Biochemist: A phenylalanine on one of the target's helices lies amid the site, with a leucine and an arginine nearby. The target is a bacterial cyclic nucleotide-binding domain-containing protein: MPQPLSRVRSSATIILGNAGDRSLARHPELAVLAIEAIASWSNVESFMLNLFIQLMGGNDSMAASVYLALEAQSAKNAAIKTAAEIALKGREQELRVLYAILSIIKTNEKERNKLAHWTWGDSPDIPDALLLVNPRTVIHELDRSDIYVYRAPDFQTLIHANDRLCGYGLKFNFVLRDHVANRDDRLLAELSSEPEIQQRLAQQKQSGESDP

The starting minibinder is: MLREEFDEIKRSLDSDDDDEMIDKLLKFIEKLKKNLDKIKSPPSYFFYRQMLEYLERKLKTAKKSGPPNKREVIKEVLELLELYLDDLQRYRKR

Predicted starting complex, target first:
């Protein structure tokens, strides 16, 4: 987890680069990791498209065209959820696992959006890091507790989180595609045993809602 | 035939050491990637390619890990490759 600047070095000299590339250019190895973390989200988007295609059935190109016409991520999530509620009627365990995957997608999207939309910076006092800050919260008051320090392991954690999520999506796509050979529910059981999935399933039960 | 090659790799699971098995699977995945160029539908191409790239990454990461983890990753990759080949066969019939 990236730490707030106030906990790392509260008196550091800050360079916030809205010209965009100066902080990143000074840290080329971190810049590559940041781009790889952003690019890893494209793999999540790809499996989401394929989940939607599989849930719709029939004409793959038509389903893909409808899905890609949706611009907002929330609309894409809702489309998958709505299609699943029809396609998986009577298959409650599959539907609960899909809801868990959609919940993890929302979490990982928030992390990717920070890298894509927030302001980059750096500090000569922290040479192994990049800084990241939400420009909306610091326009007039730059609070160092709102500036986050990203080192190489912080980017690698995001890359690994999206890779795990892609694994869940890939396996769930097989649950959908190989209906006859769902392998005696083996893949669904494997997905349900993943700690990240279990946590989301437990949250569904405690909330008392049919969620999300 | 790619399915026959996969079945032969699968049969060697108990006799080969883990690193030899990983190398065989990585070579097989490269062969599968070359066969993807025949997929004309972009959504299908990216789905299959994403599956192969995921499996390749798991194998490369496992190569750096200890023996119990290597064996578990090998078994997972074999399971998913079997599903991959079954799914690809059904796709080509569509």
């Amino acid at each position: 987890m990236p730490q707030p600047l106030s906990r790392v070095r509260s008196s550091a000299t800050i360079i916030l680069g809205n010209a965009g590339d100066r902080s990143l250019a000074r840290h080329p190895e971190l810049a590559v990791l940041a781009i790889e973390a952003i690019a890893s989200w494209s793999n999540v988007e790809s499996f989401m498209l394929n989940l939607f295609i599989q849930l719709m059935g029939g004409n793959d190109s038509m389903a893909a065209s409808v899905y890609l016409a949706l611009e907002a991520q929330s609309a894409k999530n809702a489309a998958i959820k709505t299609a699943a509620e029809i396609a998986l009627k009577g298959r409650e365990q599959e539907l609960r696992v899909l809801y868990a995957i959609l919940s993890i997608i929302k979490t990982n999207e928030k992390e990717r959006n920070k890298l894509a939309h927030w302001t980059w910076g750096d500090s000569p006092d922290i040479p192994d890091a990049l800084l990241l800050v939400n420009p909306r919260t610091v326009i007039h008051e730059l609070d160092r507790s709102d500036i986050y320090v990203y080192r190489a392991p912080d980017f690698q954690t995001l890359i690994h989180a999206n890779d795990r999520l892609c694994g869940y999506g890939l396996k769930f796509n097989f649950v959908l595609r190989d209906h006859v050979a769902n392998r005696d529910d083996r893949l669904l059981a494997e997905l349900s045993s993943e700690p990240e999935i279990q946590q989301r399933l437990a949250q569904q039960k405690q909330s008392g809602e049919s969620d999300p | 035939m790619l399915r026959e090659e996969f079945d032969e790799i699968k049969r060697s699971l108990d006799s080969d050491d883990d690193d030899e098995m990983i190398d065989k699977l990585l070579k097989f995945i490269e062969k599968l990637k070359k066969n993807l160029d025949k997929i004309k539908s972009p959504p299908s191409y990216f789905f299959y390619r994403q599956m192969l790239e995921y499996l390749e990454r798991k194998l490369k990461t496992a190569k750096k890990s200890g023996p119990p983890n290597k064996r578990e990753v090998i078994k997972e990759v074999l399971e998913l490759l079997e599903l991959y080949l079954d799914d690809l066969q059904r796709y080509r019939k569509r």

How do they meet?

Structural biologist: That phenylalanine is the target's F174, and its neighbours are L170 and R177. The binder covers them with helices 3 and 4. All the structures and binding outcomes we discuss come from computation, not measurement.

Biochemist: The first trial is R94W, at the binder's C-terminus.

Structural biologist: No real change is expected. Neither side chain keeps hold of the target, though the binder's Y91 now rests against target R177. The starting design remains the baseline.

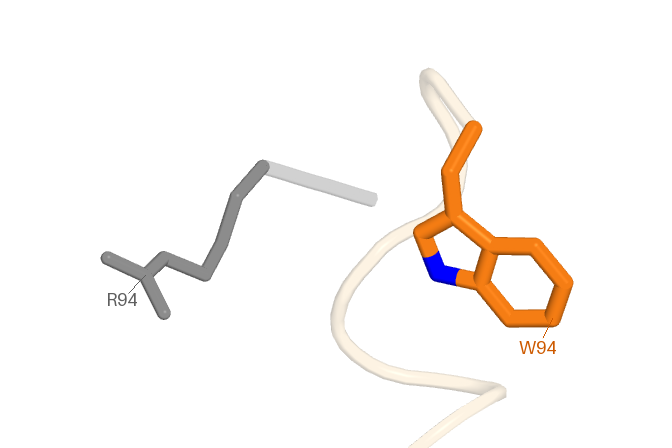
R94W, with no target residue near enough to draw; close-ups show old side chains in gray, new ones in orange and target residues in blue. Each close-up shows one of several predicted models, with close polar atoms joined by dashes; the text goes by what most predictions agree on, which may be fewer bonds.

Biochemist: What about F47Y+D87H+R90K?

Structural biologist: They are expected to hurt, and are dropped. On helix 3, binder Y47 keeps the phenylalanine's contacts and hydrogen-bonds to the backbone of target L170. On helix 4, however, H87 forfeits the salt bridge to target R177, and K90 the one to target D178. Those losses may outweigh the gain, but no edit is isolated.

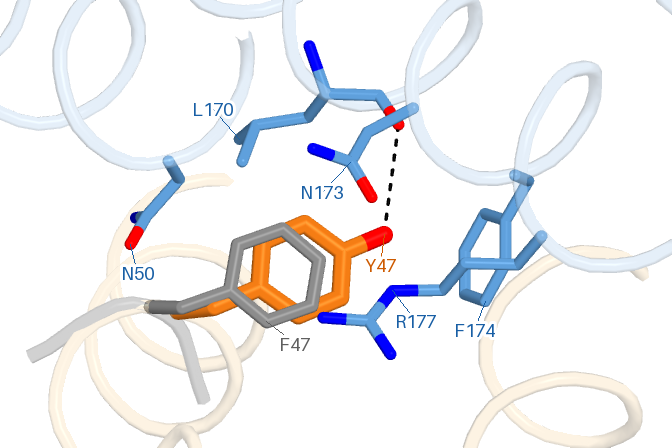
F47Y beside target N50, L170, N173, F174 and R177.

Biochemist: And P43D, in the binder loop before helix 3?

Structural biologist: Predicted binding is about level, so the baseline stands. The proline lies against target I53, whereas the aspartate only grazes target D60. The proline's contact seems dispensable.

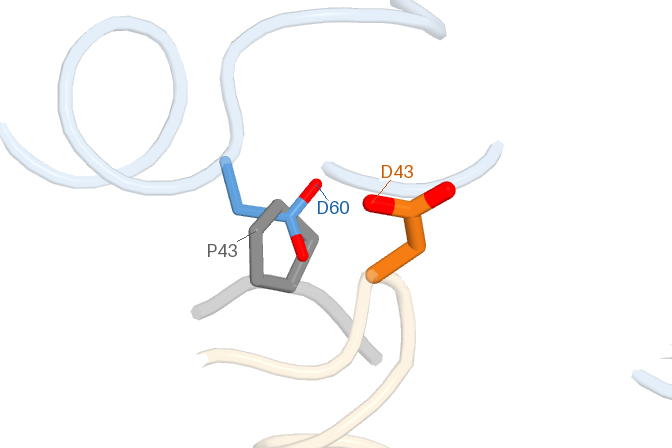
P43D near target D60.

Biochemist: How does K58R+V77S fare?

Structural biologist: By the model, it is more likely to bind, and it becomes the baseline. Neither original residue has a lasting contact. Binder R58, on helix 3, now reaches target D163, while S77 on helix 4 stays uninvolved. The binder's S44 and Y48 also gain contacts with target R177, although contacts with target K171 and the salt bridge to D178 go. Arginine's broad, positive tip plausibly suits the aspartate, but the edits share the credit.

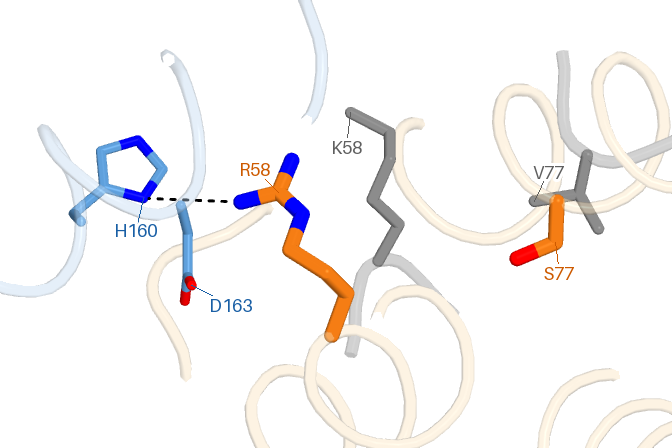
K58R+V77S with target H160 and D163.

Biochemist: What of N69L+E79S+L83A, all on helix 4?

Structural biologist: These are expected to help and are carried forward. Binder E79 sits near the like charge of target E190; serine removes that and hydrogen-bonds to both E190 and R186. Binder A83 keeps the leucine's contact with target F174 but lets go of L187, and L69 just brushes target H160. The binder's L80 also settles against target L170 and K171. Less repulsion and less bulk may let the helix sit better.

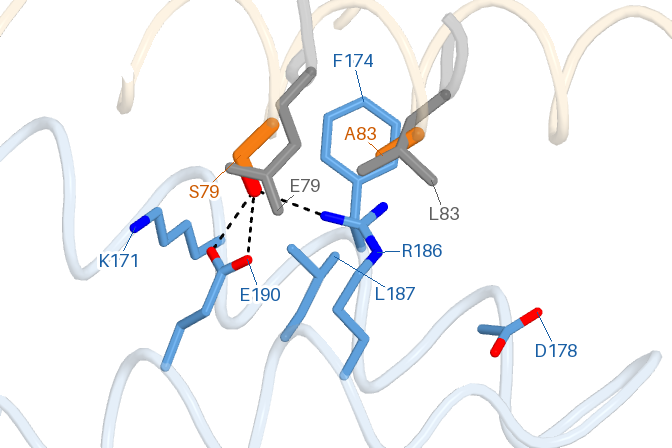
E79S+L83A among target F174, R186, L187 and E190.

Biochemist: What happens with L69K+E72K on that same helix?

Structural biologist: The design is less likely to bind, by the model, so both are discarded. Binder K69 loses the light touch on target H160, and position 72 turns from the edge of target R164 to the edge of E194. Extra positive charge near that arginine may be unwelcome, though such faint contacts explain little.

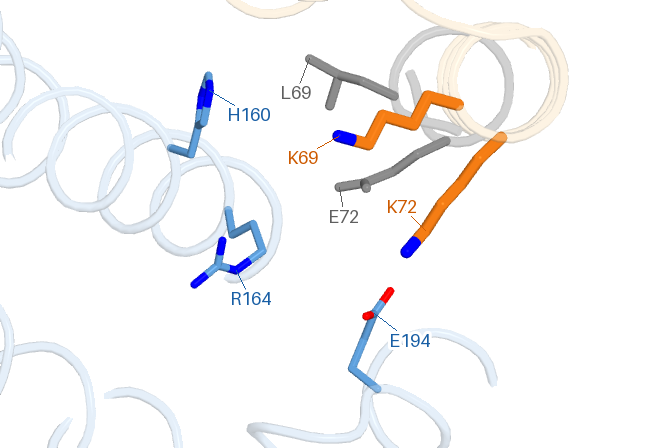
L69K+E72K with target H160, R164 and E194.

Biochemist: And Y54H, on helix 3?

Structural biologist: It is expected to help, and joins the baseline. The tyrosine hydrogen-bonds to the backbone of target D163 and lies over C166, G167 and L170. Histidine gives up that bond and G167, nestling against D163, C166 and L170. This edit comes alone, so the gain is its own; perhaps a smaller polar ring fits better beside the aspartate.

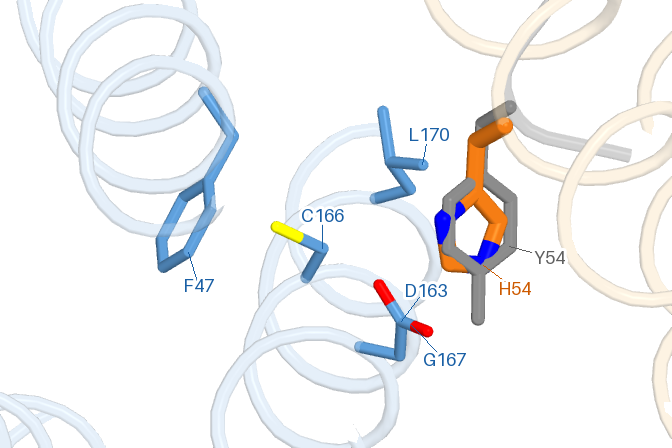
Y54H against target D163, C166, G167 and L170.

Biochemist: What does Q50F+E72A+Y84F do?

Structural biologist: The prediction hardly moves, and the baseline stays. On helix 3, binder F50 trades a hydrogen bond to target N50 for broader packing against the target's N43, S46, F47 and L170. Binder A72 loses the salt bridge that E72 makes with target R164 in this baseline, while position 84 skims target F174 either way. Gains and losses may cancel.

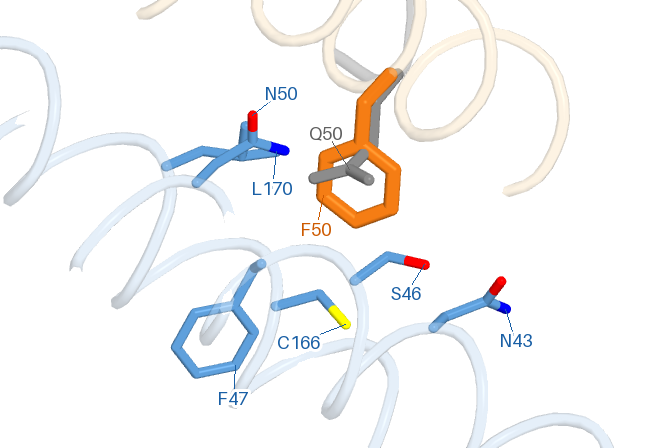
Q50F among target N43, S46, F47 and L170.

Biochemist: How about Q50L+R94Q?

Structural biologist: They are expected neither to help nor to hurt, and are not kept. Binder L50 also swaps the hydrogen bond for packing, against target S46, F47 and L170. Binder Q94 loses only a glancing contact with target V180. Position 50 apparently tolerates hydrophobic side chains.

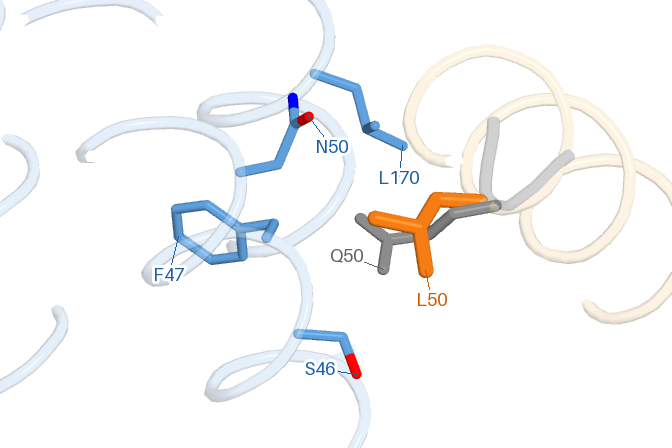
Q50L beside target S46, F47, N50 and L170.

Biochemist: And S44A+Q50N+A83G?

Structural biologist: By the model, that design is far less likely to bind, and it is set aside. Binder A44 cannot make the serine's hydrogen bond to target R177. The shorter asparagine scarcely reaches target S46 and N50, and binder G83 only brushes target F174. The salt bridge from binder R57 to target D163 goes too. Glycine may also loosen helix 4, but the blame cannot be divided.

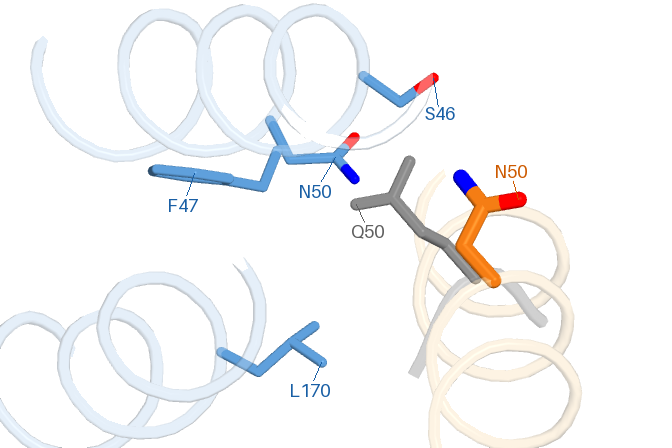
Q50N with target S46, F47, N50 and L170.

Biochemist: What comes of F47S+L80M+Y84W?

Structural biologist: The combination is expected to hurt and is not adopted. The binder's F47 spans target N50, L170, N173, F174 and R177; serine replaces all that with hydrogen bonds to target N50 and Q54. Binder M80 and A83 lose touch with target F174, and W84 still only skims it. Reduced hydrophobic cover is a likely cause.

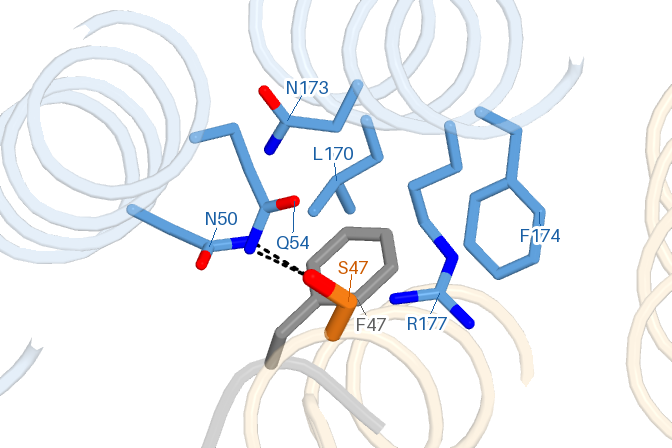
F47S with target N50, Q54, L170, F174 and R177.

Biochemist: What about A83I alone?

Structural biologist: It makes binding less likely, by the model, so alanine stays. Isoleucine touches target L187 as well as F174, yet binder M51 loses F174 and binder S79 loses its hydrogen bond to target R186. The branched side chain may wedge its neighbours away.

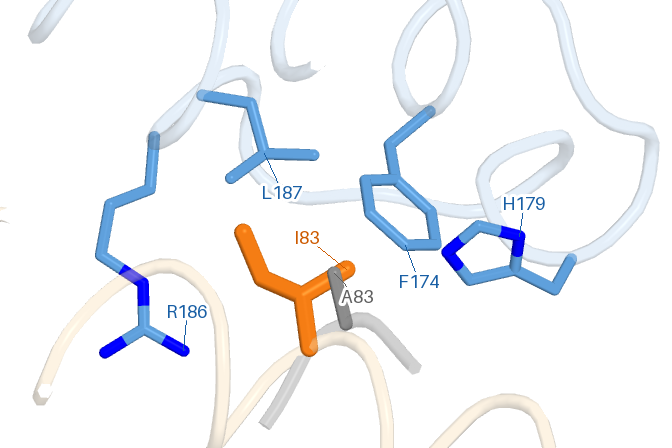
A83I near target F174, R186 and L187.

Biochemist: And D87E, a turn further along?

Structural biologist: Expected binding is essentially unchanged, as is the baseline. Both acids lie against target F174 and form a salt bridge with R177, so charge seems to matter more than length.

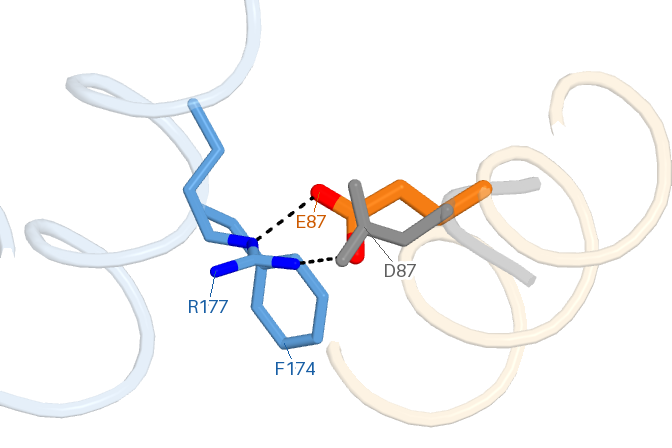
D87E beside target F174 and R177.

Biochemist: What does Y91R do, near the end of helix 4?

Structural biologist: It makes little predicted difference and is left out. Neither residue engages the target steadily here.

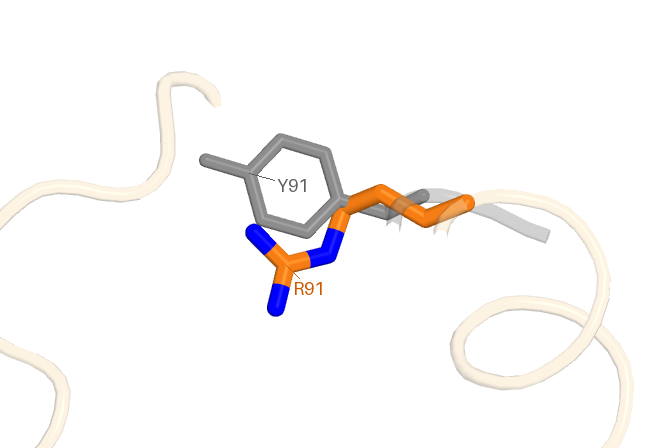
Y91R, with no target residue near enough to draw.

Biochemist: And M51F+E72N+A83L?

Structural biologist: They are expected to hurt badly, so the baseline holds. Binder F51 keeps target F174 but loses L170, and N72 gives up the salt bridge to target R164. Binder L83 reaches target L187, while S79 loses its hydrogen bond to target E190. This echoes the isoleucine trial, though all three edits may contribute.

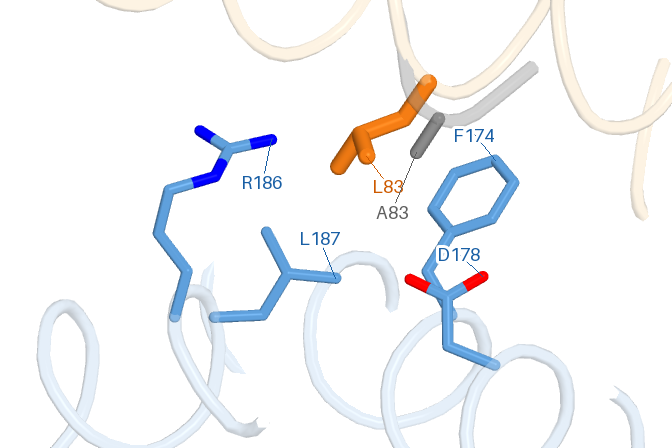
A83L among target F174, D178, R186 and L187.

Biochemist: Which design is best overall?

Structural biologist: The one carrying Y54H+K58R+N69L+V77S+E79S+L83A. By the model, it is far more likely to bind than the start, and its interface is confidently predicted: MLREEFDEIKRSLDSDDDDEMIDKLLKFIEKLKKNLDKIKSPPSYFFYRQMLEHLERRLKTAKKSGPPLKREVIKESLSLLEAYLDDLQRYRKR

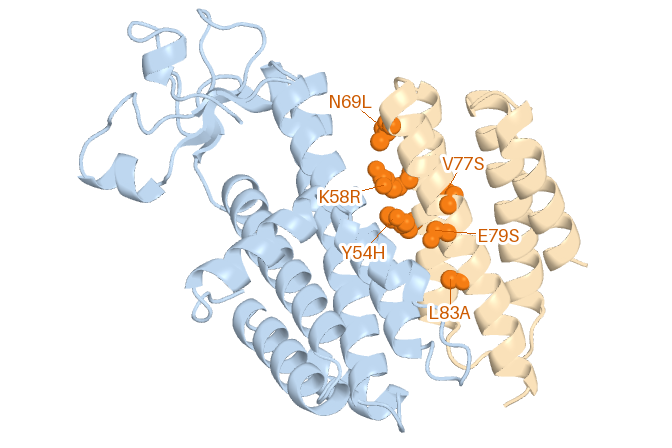
The whole final complex, with the target pale blue, the binder pale orange and side chains that differ from the start as orange spheres.

Biochemist: So what does this target want from a binder?

Structural biologist: The predictions favor hydrophobic cover over target L170 and F174, supplied by the binder's F47, M51 and L80, with a small alanine at 83. Around that core, they favor matching polar groups. Target R177 takes an acid at binder position 87 and hydrogen bonds from binder S44 and Y48. Target D163 takes the binder's H54, R57 and R58. Binder S79 suits target R186 and E190, while binder E72 and R90 pair with target R164 and D178.

Binder position 50 accepts glutamine, leucine or phenylalanine, and 43, 91 and 94 seem to matter little. The clearest thing to avoid is isoleucine's bulk at 83. With less certainty, since those edits come in groups, the predictions also discourage leucine or glycine there, serine at 47, an acid facing target E190, and giving up the salt bridges to target R177 and D178 together.